# Substitutions in a minibinder against ribulose-phosphate 3-epimerase

The target is ribulose-phosphate 3-epimerase from Bacteria candidate phyla.

Target sequence: MIIPGILEEKFEKAVERIVSVDGASSEIQIDIADGKLVEGKTFLNIEKLKSLNTKSTLSLHFMVKNPSKYLISSLMLSPFVTRIIPNVNTVITQVVSIRQLKCFIKTAKNIGYKVGVSLNYNQEPNIIGPLINKIDLVQFMSVVPGKQGNDFIPEVLEKIKRFKLTYPTIKTQIDGGVNTTNLTQVLKTGVDNVIIGSAIFNSENPRNKVLEFIKAAHGSTINN

Starting binder sequence: MDEKKFKEILKEFYEKYDDDDDDDEDSDTYFLTELIDYINKKYPKYFPKGLELIPEAYELYKKR

All structures are computer models, and every effect on binding is predicted from them rather than measured.

## Trial 1: D26L, E34R, L51F

The starting binder takes D to L at position 26, E to R at position 34 and L to F at position 51. On its second helix, D26 hydrogen-bonds to target N66 and Q100, and E34 forms a salt bridge with target K106. On its third, L51 grazes target L75 and P79.

The result is a large predicted loss, with no reliable binding geometry. Leucine cannot make the side-chain hydrogen bonds and arginine may repel K106, but neither effect is isolated.

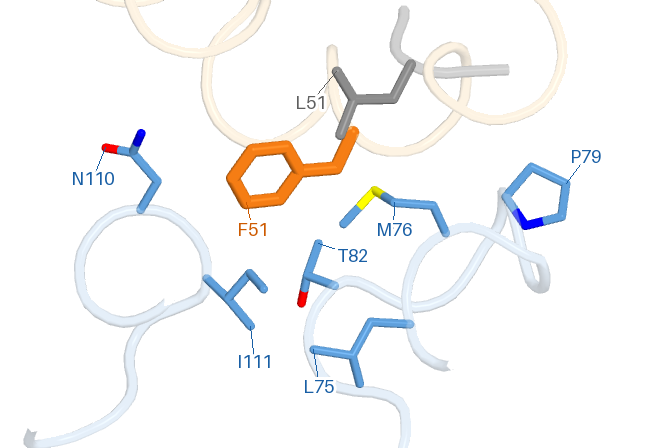
L to F at position 51 near target L75, P79 and T82, with the old side chain gray, the new one orange and target residues blue. In every panel, a dashed line is a polar contact in that particular model; the text goes by what most predictions agree on, which may be fewer bonds.

## Trial 2: T33S, I54L

Again from the start, the substitutions are T to S at position 33 and I to L at position 54. T33 lies against target C103 and K106 and hydrogen-bonds to T107, while third-helix I54 rests on target M76.

The pair is expected to help and becomes the current lead. S33 keeps only the hydrogen bond, L54 brushes target L75 and M76, and binder D26 gains packing against target N66. The lighter contacts at the substituted positions do not readily explain the gain.

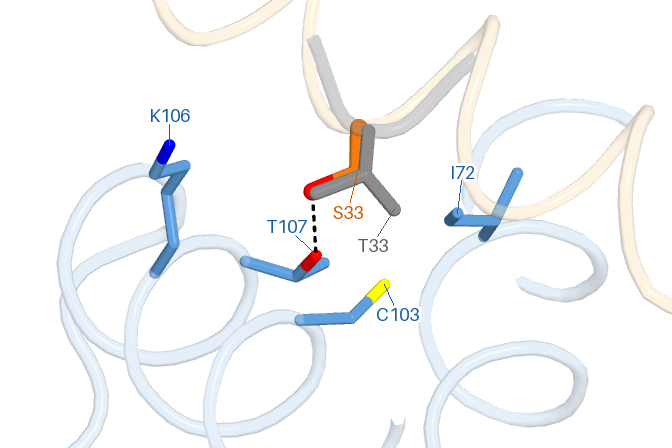
T to S at position 33, with target C103, K106 and T107.

## Trial 3: L32M, F47S, L54I

This trial combines L to M at position 32, F to S at position 47 and L to I at position 54. L32 contacts target I72 and M76, F47 leans on target R83, and L54 lightly meets target L75 and M76.

The combination is expected to hurt. M32 retains only I72, I54 grazes only M76, and S47 has no lasting contact. Reduced hydrophobic coverage may outweigh new contacts from binder T29 and N40.

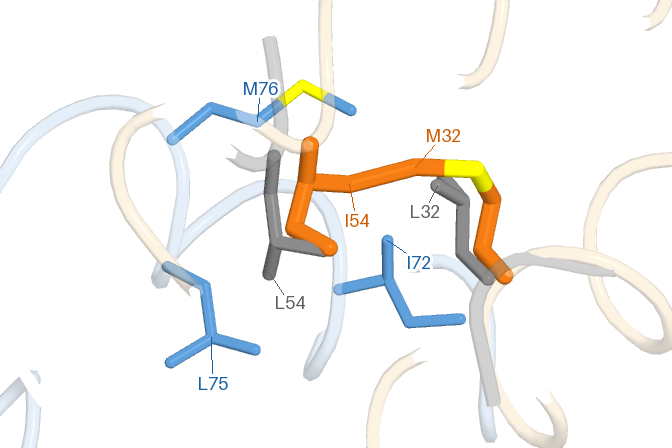
L to M at position 32 and L to I at position 54, with target I72, L75 and M76.

## Trial 4: D26E, Y30T, P55S

The current lead takes D to E at position 26, Y to T at position 30 and P to S at position 55. D26 bonds to target N66 and Q100, Y30 covers target R99, Q100 and C103, and P55 skims target M76.

A large predicted loss follows, and the binder cannot be placed with confidence. One plausible contributor is that threonine is too small to replace the aromatic ring.

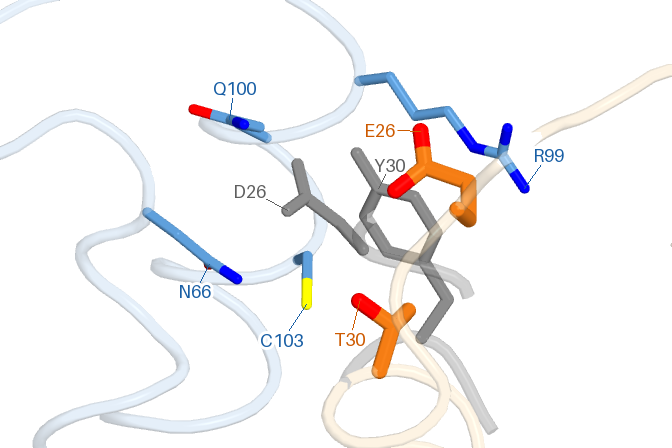
D to E at position 26 and Y to T at position 30, overlaid on the earlier pose, with target N66, R99, Q100 and C103.

## Trial 5: D26N, Y30F, I36L

The second helix receives D to N at position 26, Y to F at position 30 and I to L at position 36. The original residues meet target N66 and Q100, the R99 patch and N110, respectively.

The outcome is a predicted loss. F30 and L36 preserve their contacts, but N26 bonds only to N66. Binder D24 loses a salt bridge to R99, and binder T29 its bond to N66, suggesting a weakened polar network.

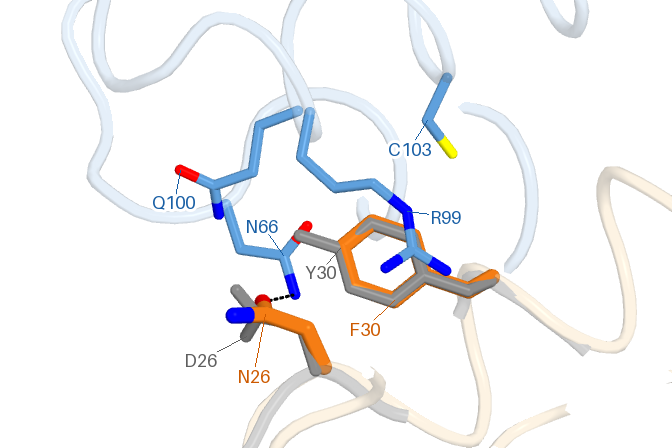
Y to F at position 30 and D to N at position 26, with target N66, R99, Q100 and C103.

## Trial 6: D26G, E34D

Here D to G at position 26 accompanies E to D at position 34. D26 bridges target N66 and Q100, and E34 pairs with target K106.

These substitutions are expected to hurt. D34 keeps the salt bridge without the packing, while G26 only grazes N66. Glycine removes the hydrogen-bonding side chain and may also loosen the helix.

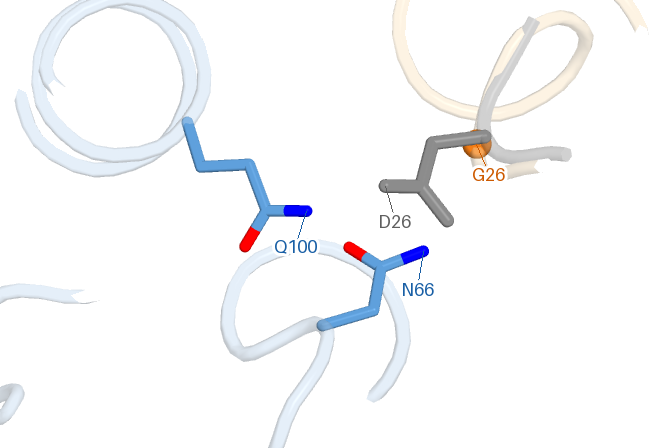
D to G at position 26, with target N66 and Q100.

## Trial 7: K5E, Y30E, Y58E

The substitutions are K to E at position 5 and Y to E at positions 30 and 58. First-helix K5 has no stable target contact, Y30 covers the target's R99 patch, and Y58 rests on target M76.

The predicted loss is large, and no dependable pose emerges. Carboxylates probably replace the aromatic packing poorly, especially beside nonpolar M76.

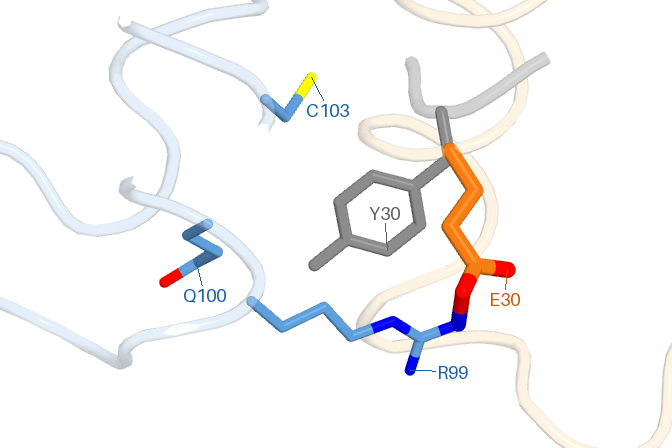
Y to E at position 30, with target R99, Q100 and C103.

## Trial 8: D20S, I39L, P48E

This trial makes D to S at position 20, I to L at position 39 and P to E at position 48. Neither loop residue D20 nor second-helix I39 steadily touches the target, while third-helix P48 sits against target R83.

A predicted gain makes this variant the current lead. E48 forms a salt bridge with R83, and S20 and L39 stay off the interface. Charge pairing is the likeliest explanation, although the other substitutions could contribute.

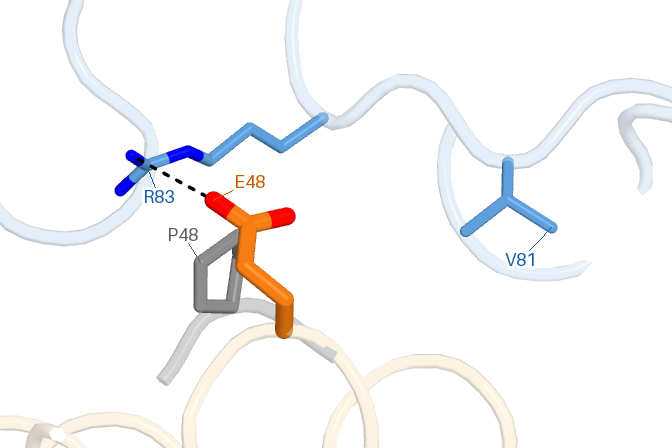
P to E at position 48, with target V81 and R83.

## Trial 9: E34F, N40Y, F47Y

The binder takes E to F at position 34, N to Y at position 40 and F to Y at position 47. E34 pairs with target K106, N40 hydrogen-bonds to target N110, and F47 contacts target R83.

The set is expected to hurt badly, leaving the binder's placement uncertain. Bulky rings at positions 34 and 40 may disrupt the polar pairings there.

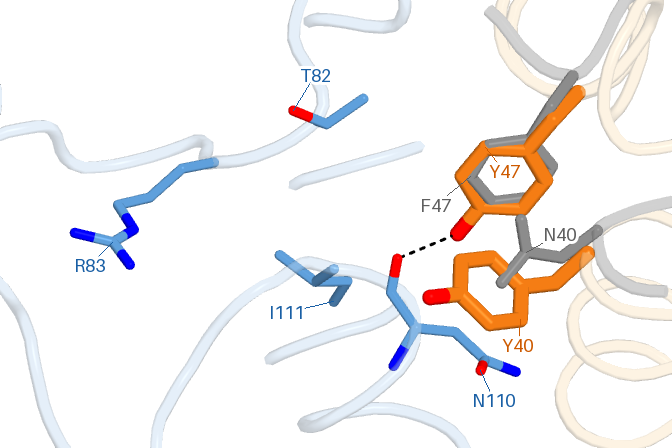
F to Y at position 47 and N to Y at position 40, with target R83 and N110.

## Trial 10: D26T, T29Q, L54V

The variant carries D to T at position 26, T to Q at position 29 and L to V at position 54. D26 bonds to target N66 and Q100, T29 engages target N66 and S68, and L54 contacts target M76.

It gives a large predicted loss. Q29 keeps the bond to N66 and the S68 contact, but T26 and V54 only graze their partners. Both probably lack the necessary reach.

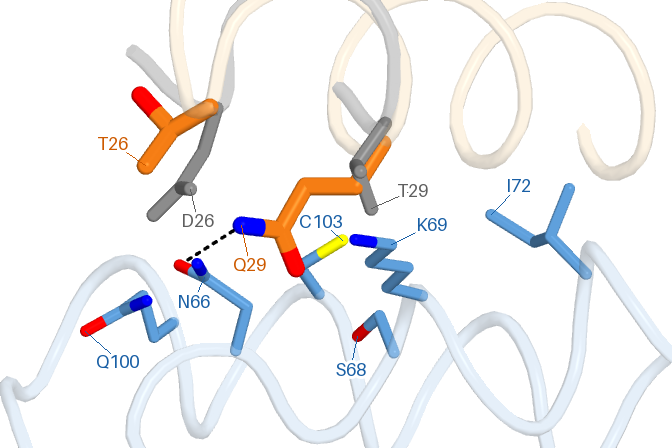
T to Q at position 29 and D to T at position 26, with target N66, S68 and Q100.

## Trial 11: D24P, Y30E

This trial pairs D to P at position 24 with Y to E at position 30. In the current lead, D24 has no steady partner, while Y30 spans target R99, Q100 and C103.

The pair is expected to hurt. P24 stays off the target, and E30 forms a salt bridge with R99, which apparently cannot replace the ring's broader packing.

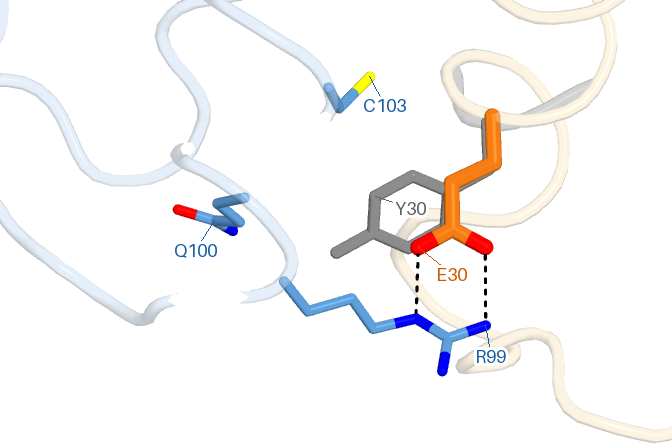
Y to E at position 30, with target R99, Q100 and C103.

## Trial 12: D21G, D37E, N40Y

The substitutions are D to G at position 21, D to E at position 37 and N to Y at position 40. Loop residue D21 brushes target R99. D37 and N40 hydrogen-bond to target N110, and D37 also lies against target K106.

A large predicted loss results. E37 gains a salt bridge to K106 and Y40 rests on N110, but both hydrogen bonds disappear, as does binder I36's contact with N110. That target amide seems to favor short polar partners.

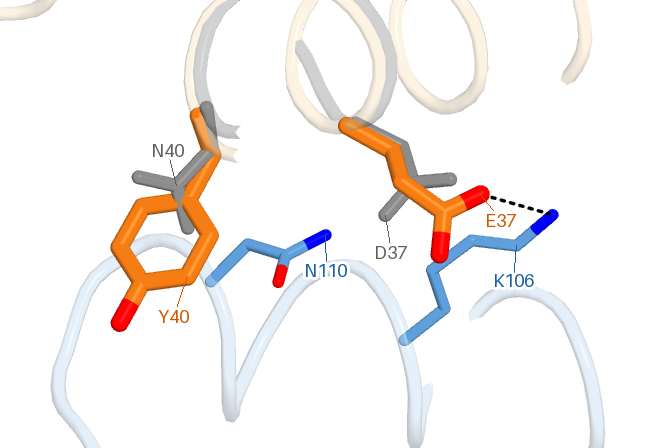
D to E at position 37 and N to Y at position 40, with target K106 and N110.

## Trial 13: E25A, N40D, L51A

Here the binder receives E to A at position 25, N to D at position 40 and L to A at position 51. E25 has no persistent contact, N40 bonds to target N110, and L51 sits against target L75 and R83.

This is expected to hurt substantially, and the modelled pose is unreliable. Aspartate lacks asparagine's hydrogen-bond donor and alanine may leave a cavity, so either could be responsible.

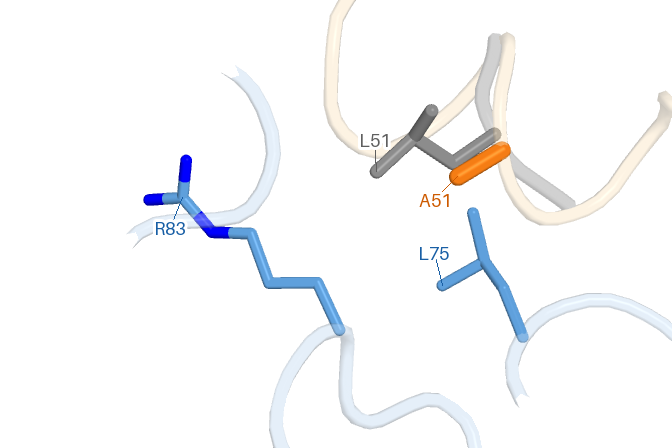
L to A at position 51, overlaid on the earlier pose, with target L75 and R83.

## Trial 14: D26E, D37Q

Two side chains lengthen, through D to E at position 26 and D to Q at position 37. D26 hydrogen-bonds to target N66 and Q100, and D37 to target N110.

The result is a predicted loss. E26 keeps Q100 but loses N66, while Q37 retains its packing without the hydrogen bond. Aspartate's shorter reach appears to fit both sites better.

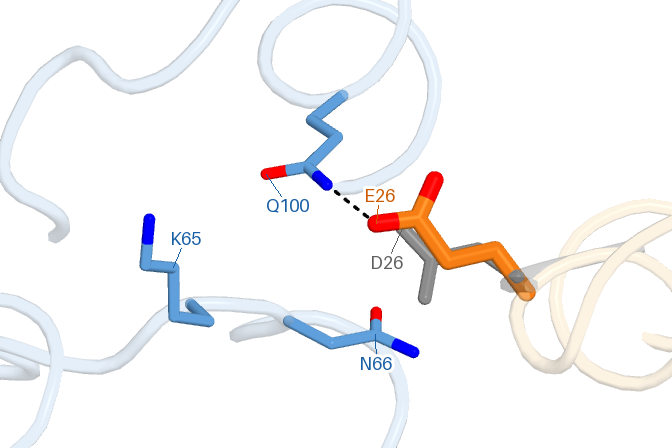
D to E at position 26, with target K65, N66 and Q100.

## Trial 15: E34Q, I36V, P55S

This variant combines E to Q at position 34, I to V at position 36 and P to S at position 55. E34 pairs with target K106, I36 contacts target N110, and P55 rests on target M76.

The predicted loss is large, with no trustworthy placement. Removing the charge opposite K106 while trimming nonpolar surface may weaken several contacts together.

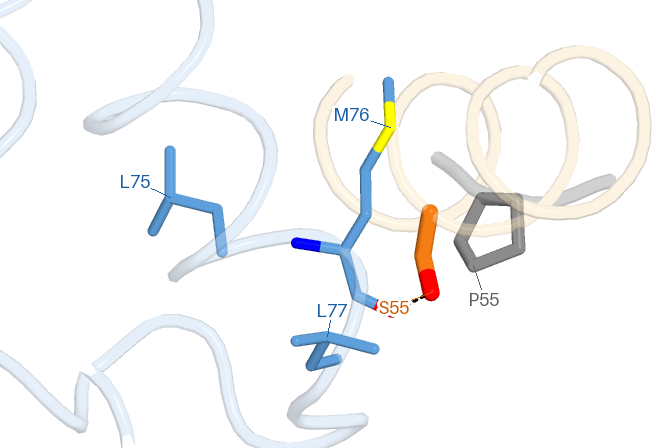
P to S at position 55, with target L75, M76 and L77.

## Trial 16: D24P, D28V, L53F

The second helix takes D to P at position 24 and D to V at position 28, and the third takes L to F at position 53. None of the original residues consistently touches the target.

The set is expected to help and becomes the current lead. The new residues also stay off the interface. Binder L54 gains contact with target L75, while binder L51 loses L75 and binder Y58 loses target M76. These shifts do not explain the gain, which might arise within the binder's fold.

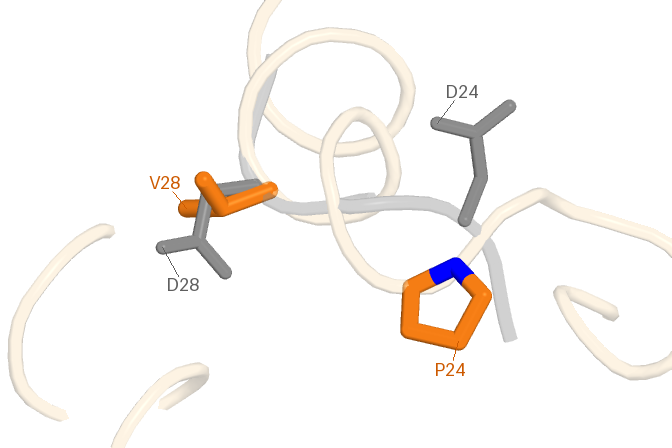
D to P at position 24 and D to V at position 28, with no target residue close enough to draw.

## Trial 17: Y30E, E34A

The substitutions are Y to E at position 30 and E to A at position 34. Y30 covers target R99, Q100 and C103, and E34 pairs with target K106.

They bring a predicted loss. E30 lies against R99 and forms a salt bridge with it but loses Q100 and C103, and A34 hardly reaches K106. The new charge pair probably cannot offset the lost ring and the lost K106 bridge.

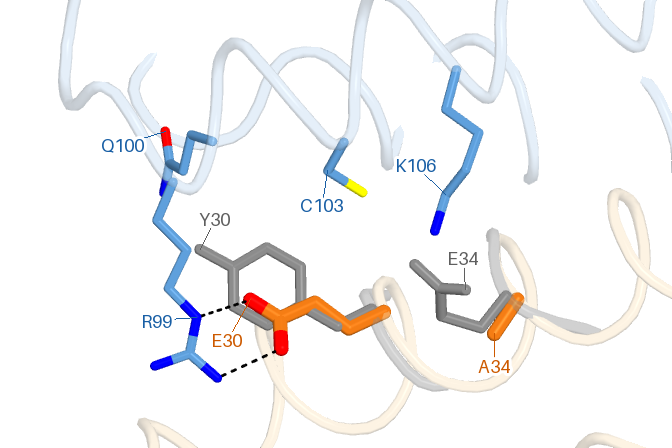
Y to E at position 30 and E to A at position 34, with target R99, Q100, C103 and K106.

## The final design and what the predictions favor

The best design comes from trial 16 and retains the substitutions of trials 2 and 8. It shows a large predicted gain over the start, with a confidently modelled interface.

Final binder sequence: MDEKKFKEILKEFYEKYDDSDDDPEDSVTYFLSELIDYLNKKYPKYFEKGLEFLPEAYELYKKR

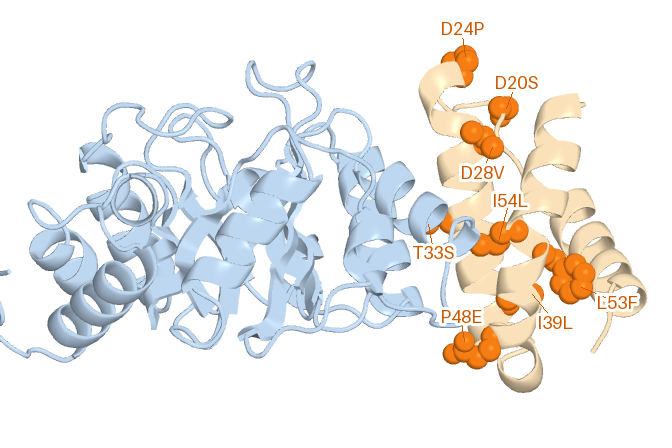
The final complex, with the target pale blue, the binder pale orange and side chains that differ from the start as orange spheres.

The predictions favor an interface carried by the binder's second and third helices, although no substitution is tested alone. On the second helix, short polar side chains supply hydrogen bonds: D26 to target N66 and Q100, T29 to target N66, S33 to target T107, and D37 and N40 to target N110. Aromatic Y30 covers target R99, Q100 and C103, acidic E34 pairs with target K106, and nonpolar L32 and I36 meet target I72. From the preceding loop, D22 forms a salt bridge with target R99.

On the third helix, the favored arrangement surrounds target R83 with acidic E48 and hydrophobic F47 and L51, while L54 and P55 cover the nonpolar target patch at L75 and M76.

The predictions argue against replacing D26, lengthening D37, putting tyrosine or aspartate at position 40, removing the ring at position 30 or the negative charge at position 34, and shrinking the third helix's hydrophobic contacts. A new salt bridge appears to be a poor trade when it costs broad packing or well-placed hydrogen bonds.